# Fitting a minibinder to a bacterial nuclear transport factor 2 family protein

How does a small protein grip a surface that mixes oily side chains, exposed backbone and charges of both signs? That is the problem this site on a bacterial nuclear transport factor 2 family protein poses for a 63-residue minibinder.

Target sequence: MSTVENKKLIQDVFAAWARGDGAAFFNTLADDVRWTVIGSCPVSRTYTSRQQFLEGAAKPLSEKLAGPIQPTVRNVIAEGDSVVVQWDGRATTKAGKPYNNSYCWVMRLENGKVKEGTAYIDTELVSELWRS

Starting binder: SDEPFTEEEEYLLEVLARRYPSFSGLSNRRDKRLLIEIFAAQGDLGAAVRREARELRRRRRRQ

Backbone model:
Amino acid sequence: MSTVENKKLIQDVFAAWARGDGAAFFNTLADDVRWTVIGSCPVSRTYTSRQQFLEGAAKPLSEKLAGPIQPTVRNVIAEGDSVVVQWDGRATTKAGKPYNNSYCWVMRLENGKVKEGTAYIDTELVSELWRS
Amino acid sequence: SDEPFTEEEEYLLEVLARRYPSFSGLSNRRDKRLLIEIFAAQGDLGAAVRREARELRRRRRRQ
């Protein structure tokens, strides 16, 4: 797919997610995606499949939250096969406290799927969530 | 796991597919089961999904 098509695909994914389709992002990942969460928080590592990412990051995080993260896109930049999204996530923990993180996701697409991605996030907020 | 879905899981899948159109785009049972755990376990939303699934099951047992 072209750079323009890749950009639109990711914009549409975030729009669907923002409208309440919380599965939209997960459906966009290739089965064999390599997804890296930066830093040294409890979910920081490179996941080498969609299944590994769901089991190792998405599920444990969801167990601490009262509902899906609500995204707000700040910026989308695309070049070549890459799409970069700057966005804010709003959620509430099961204890009723805010969990509001800031993200920069750098993704490379192949054939309409995210094949590689790196999530730059506030890892202290994740670590704090695991301690609470 | 790749085991067949239980009756409860089948109703949860149906409710989740109605709430999250992108849910139907996943092709394998393992990923679907993980998404059940993610979206049916969360707080008030998870409780609503589980309640809707129980109501759907109840209606179909009467028909």

Every structure and binding verdict here comes from computation, and none from measurement. Each round alters the working design, the best so far, and is judged against it. Replacements are always in the binder.

## Round 1: L34->F and I38->E

What happens to binding with L34->F and I38->E?

Prediction: Binding decreases.

Both sit in the binder's third helix, where L34 rests against target Q51, L54 and E55, and I38 against A58, K59 and S62. The variant cannot be placed reliably. Extra bulk or a partly buried charge could be responsible.

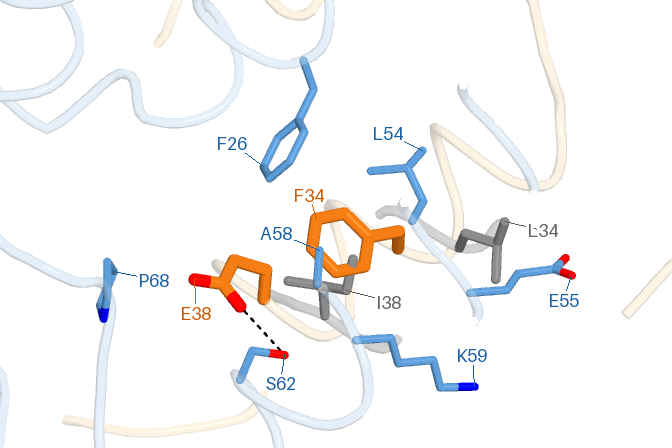
L34->F and I38->E near target L54 and A58, with old side chains gray, new ones orange and target residues blue. The close-ups each come from a single predicted structure, whose polar contacts are dashed; a bond that most other predictions lack is treated as absent in the text.

## Round 2: D31->N and E37->D

Does the version with D31->N and E37->D bind better?

Prediction: No, binding declines sharply.

In the same helix, D31 forms a salt bridge with target R50, and E37 with target K59. Asparagine removes one charge and aspartate shortens the other's reach. Either might matter, but no dependable pose emerges.

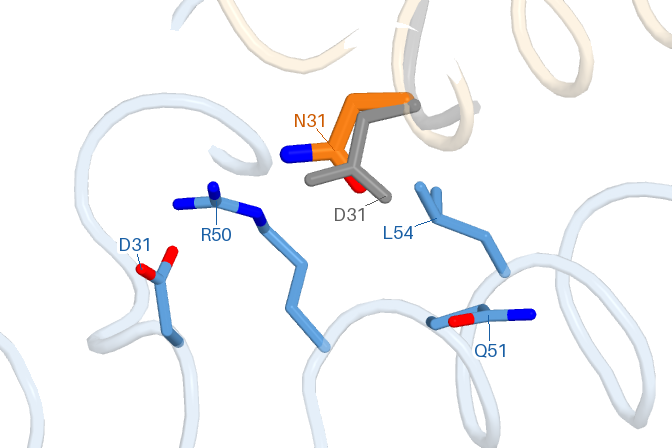
D31->N overlaid on the earlier pose, near target R50 and L54.

## Round 3: P21->E, N28->Q, D31->I and L34->A

Do P21->E, N28->Q, D31->I and L34->A gain or lose affinity?

Prediction: The variant loses much affinity.

Binder P21, in the second helix, touches target D21, while loop residue N28 grazes R50. The docking becomes uncertain. Plausible costs include placing an acid beside D21, removing R50's charged partner and shrinking the cover over L54.

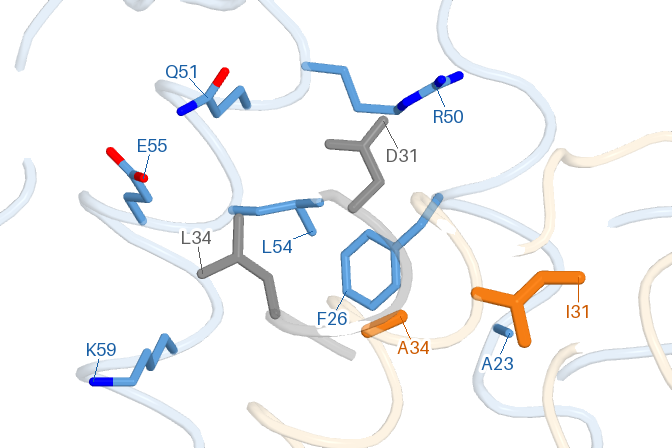
D31->I and L34->A overlaid on the earlier pose, near target R50, L54 and E55.

## Round 4: D31->K and D44->S

Do D31->K and D44->S weaken or strengthen the grip?

Prediction: They weaken it greatly.

Binder D31 lies near the target's own D31, so a positive charge might seem attractive, but it would also face R50. No trustworthy pose results. Since loop residue D44 only brushes target A66, the charge reversal is the likelier cause.

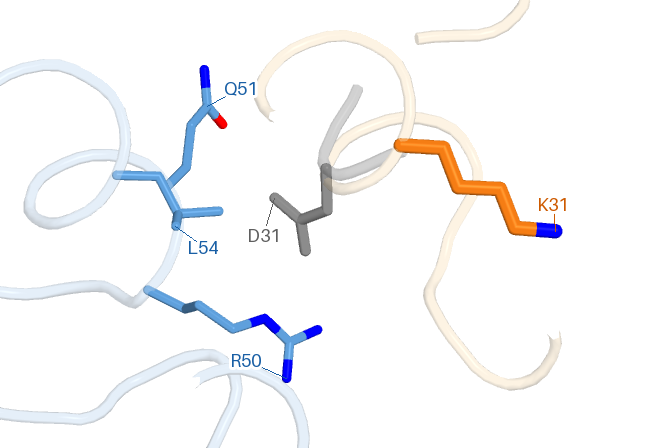
D31->K overlaid on the earlier pose, near target R50 and Q51.

## Round 5: I38->V

What does I38->V do to binding?

Prediction: Binding decreases.

Valine is just one methylene smaller, yet the complex is no longer modelled with confidence. This isolated replacement suggests that isoleucine's full reach is needed against target A58, K59 and S62.

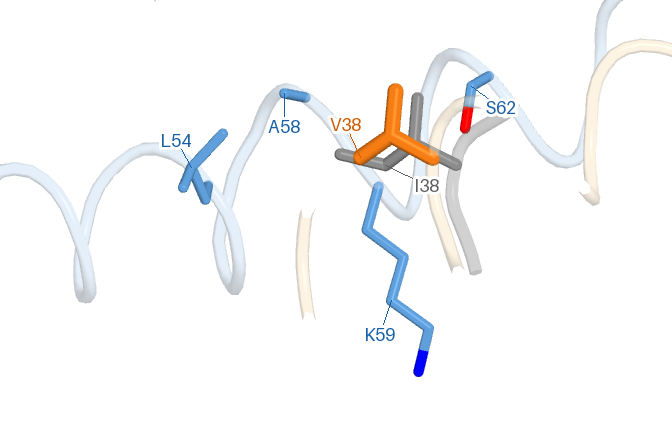
I38->V beside target A58, K59 and S62.

## Round 6: Q42->R

Is binding improved by Q42->R?

Prediction: No, it is about on a par.

Q42, late in the third helix, has no lasting target contact. Arginine hydrogen-bonds to target S62, including its backbone, and touches E63. These bonds may merely repay the cost of displacing water and restraining a long side chain. The working design keeps glutamine.

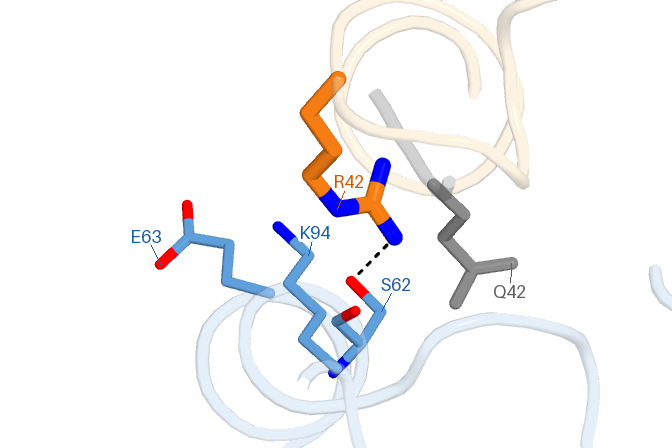
Q42->R near target S62 and E63, with the old binder overlaid on the new pose.

## Round 7: D31->E and F39->Y

Is affinity lost or gained with D31->E and F39->Y?

Prediction: Affinity is gained.

Glutamate preserves the salt bridge to target R50 and also reaches Q51. In the same helix, F39 lies against target G22, A23 and F26; tyrosine stays against G22 and hydrogen-bonds to A23's backbone. Either the longer acid or the new hydroxyl could help, and both carry forward.

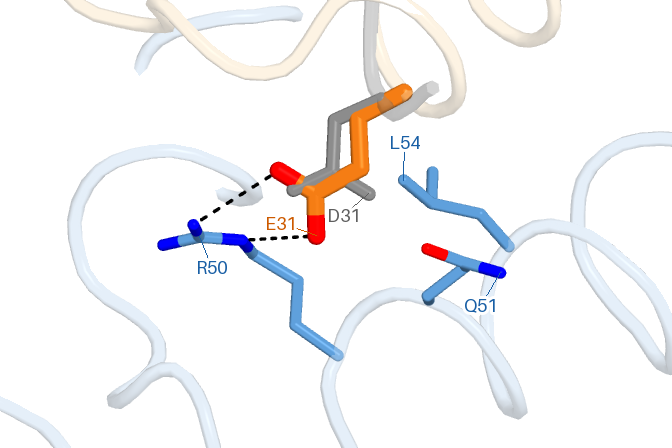
D31->E beside target R50, Q51 and L54.

## Round 8: L26->F and E37->Q

How do L26->F and E37->Q affect the grip?

Prediction: They strengthen it.

Loop residue L26 touches target N27 and R50. Phenylalanine keeps these and also meets the target's F26, plausibly adding aromatic packing. Q37 still rests against target K59, so that salt bridge appears dispensable. Binder E31 and L35 lose some packing, against R50 and F26 respectively. Both replacements join the working design.

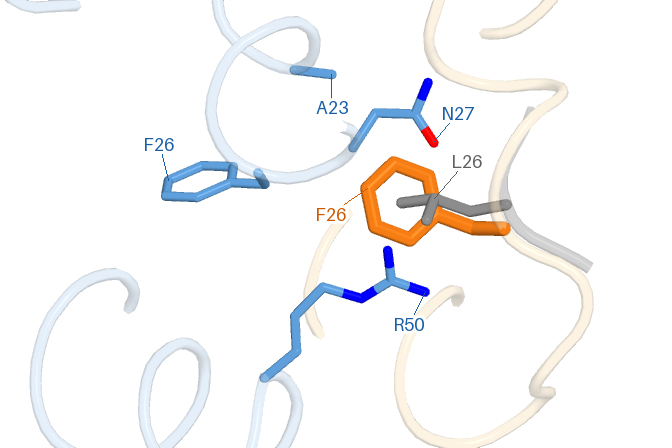
L26->F beside target F26, N27 and R50.

## Round 9: N28->V and E31->K

What happens to binding after N28->V and E31->K?

Prediction: Binding decreases steeply.

N28 only skims target Q51, whereas E31 pairs with R50 and hydrogen-bonds to Q51's backbone. The variant finds no convincing placement. As in round 4, repulsion between lysine and R50 is the natural suspect.

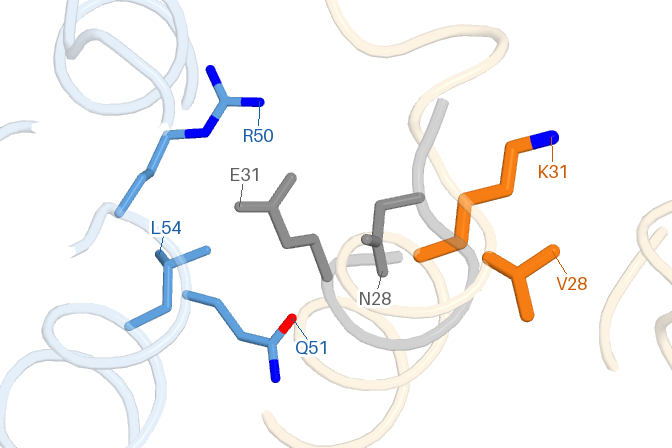
E31->K and N28->V overlaid on the earlier pose, near target R50 and Q51.

## Round 10: S22->N, R30->L, E31->Y and L45->Y

Does combining S22->N, R30->L, E31->Y and L45->Y improve binding?

Prediction: No, it declines severely.

Binder S22 hydrogen-bonds to target D21, R30 leans on Q51, and loop residue L45 touches P68. With all these altered and no credible pose, blame cannot be assigned, although R50 again loses its acidic partner.

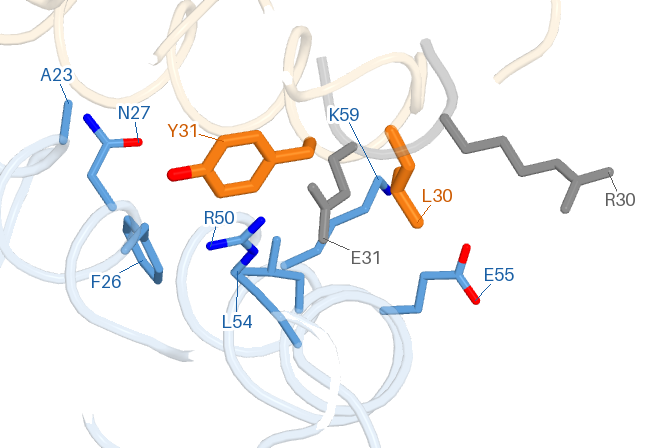
E31->Y and R30->L near target R50, L54 and E55.

## Round 11: R30->K and L35->F

Does the variant with R30->K and L35->F lose or gain affinity?

Prediction: It loses affinity.

Lysine maintains the contact with target Q51. L35, in the third helix, lightly touches target F26 and L54; phenylalanine presses against both and A23, while binder Y39 loses contact with F26. The bigger ring may crowd its neighbor, though lysine could also contribute.

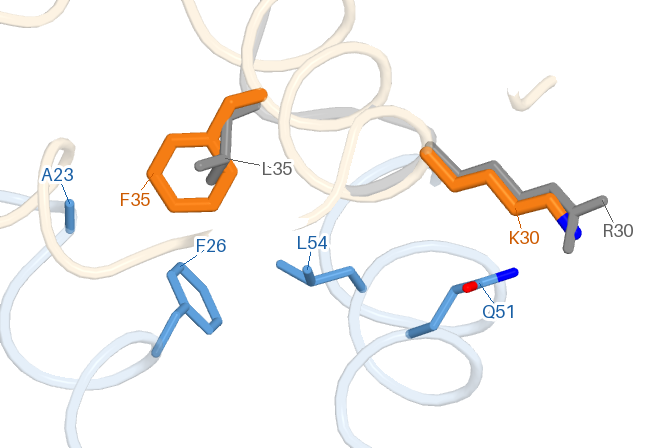
L35->F and R30->K near target A23, F26, Q51 and L54.

## Round 12: R18->E, F23->L, D44->R and E55->R

Do R18->E, F23->L, D44->R and E55->R loosen or tighten the grip?

Prediction: They tighten it.

Binder positions 18 and 55, in the first and fourth helices, stay clear of the target, and position 23 still just grazes target A23. R44, however, reaches from its loop to hydrogen-bond with target G20's backbone and lie against P68, where aspartate only brushed A66.

Binder L35 regains target F26 and A41 meets S62 and E63, while Y39 and Q42 shed some contacts. R44 is a plausible but unproven source of the gain. All four carry forward.

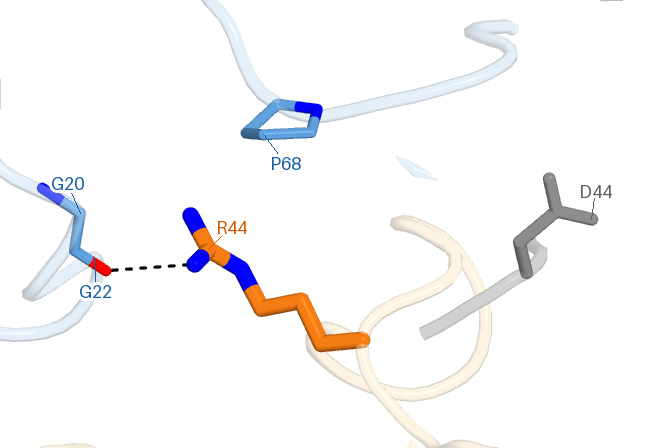
D44->R near target G20 and P68, with the old binder overlaid on the new pose.

## Round 13: L35->F and Y39->L

What becomes of binding with L35->F and Y39->L?

Prediction: Binding decreases greatly.

F35 adds target A23 to its contact with F26, but L39 no longer holds the target at all. Leucine lacks both the ring that lies against G22 and the hydroxyl that bonds to A23, and F35 apparently cannot compensate.

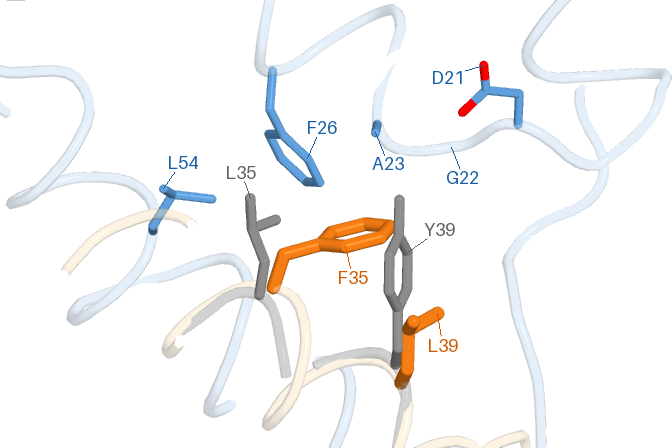
L35->F and Y39->L near target G22, A23 and F26.

## Round 14: L23->F and Y39->V

Is binding better with L23->F and Y39->V?

Prediction: No, it declines.

Position 23, in the second helix, skims target A23 either way. Valine at 39 loses tyrosine's contacts, and the hydrogen bonds from binder Q42 to S62 and R44 to G20 disappear. New contacts by binder P21, S22 and L45 seem insufficient. Again, a smaller aliphatic residue probably cannot do tyrosine's job.

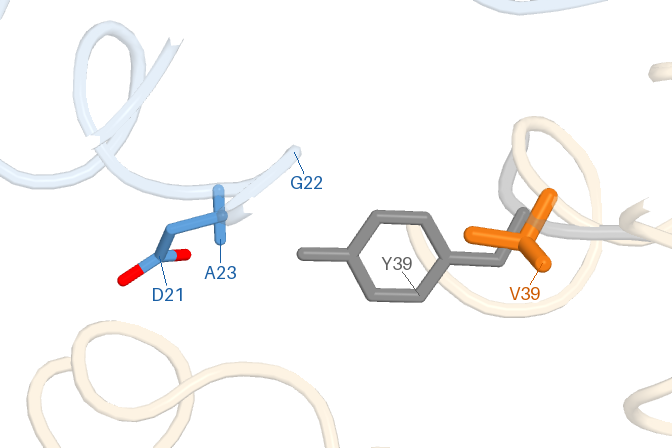
Y39->V near target D21, G22 and A23.

## Round 15: L34->K, A41->L, Q42->Y and R44->N

Do L34->K, A41->L, Q42->Y and R44->N lose or gain affinity?

Prediction: They lose a great deal.

The pose becomes unreliable. Lysine brings charge against target L54, leucine may not fit where alanine meets S62 and E63, tyrosine adds bulk by G67 and P68, and asparagine may fall short of G20. Any of these could contribute.

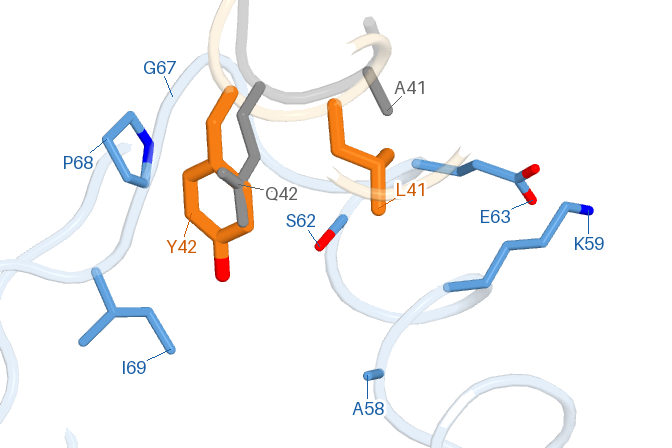
Q42->Y and A41->L overlaid on the earlier pose, near target S62, E63 and P68.

## Round 16: L13->F

Does L13->F weaken or strengthen the grip?

Prediction: It strengthens it.

Neither side chain at this first-helix position makes steady target contact. Elsewhere, binder L23 and Y39 settle against target A23, while Q42 loses its bond to S62. The effect is presumably indirect, and the contacts do not establish its cause. F13 is kept.

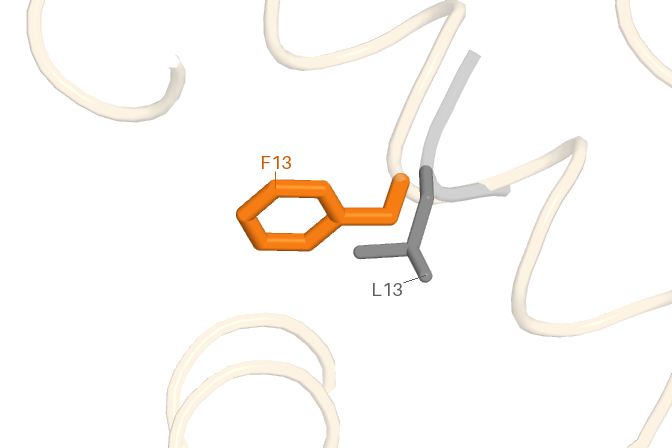
L13->F, with no target residue close enough to draw.

## What this target wants

The best design comes from round 16. It carries L13->F, R18->E, F23->L, L26->F, D31->E, E37->Q, F39->Y, D44->R and E55->R, and is predicted to bind far better than the start, with a confidently modelled interface.

Final binder: SDEPFTEEEEYLFEVLAERYPSLSGFSNRREKRLLIQIYAAQGRLGAAVRREARRLRRRRRRQ

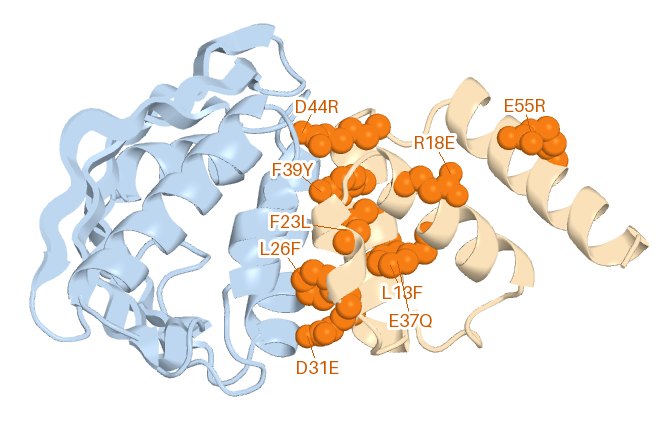
The final complex, with the target pale blue, the binder pale orange and changed side chains as orange spheres.

The predictions favor an acid at binder position 31 facing target R50, isoleucine at 38 against A58 and K59, and tyrosine at 39 bonding to A23's backbone. Around these, they favor leucines at 34 and 35 against target L54 and F26, an aromatic ring at 26, and arginine at 44 reaching G20 and P68. Serine at 22 retains its bonds to target D21, alanine at 41 sits close to S62, and position 37 needs no charge.

The predictions disfavor neutral or positive residues at 31, a shorter or charged side chain at 38, phenylalanine at 35 and aliphatic residues at 39. Only I38->V tests one of these warnings alone; the rest are inferences from combined replacements.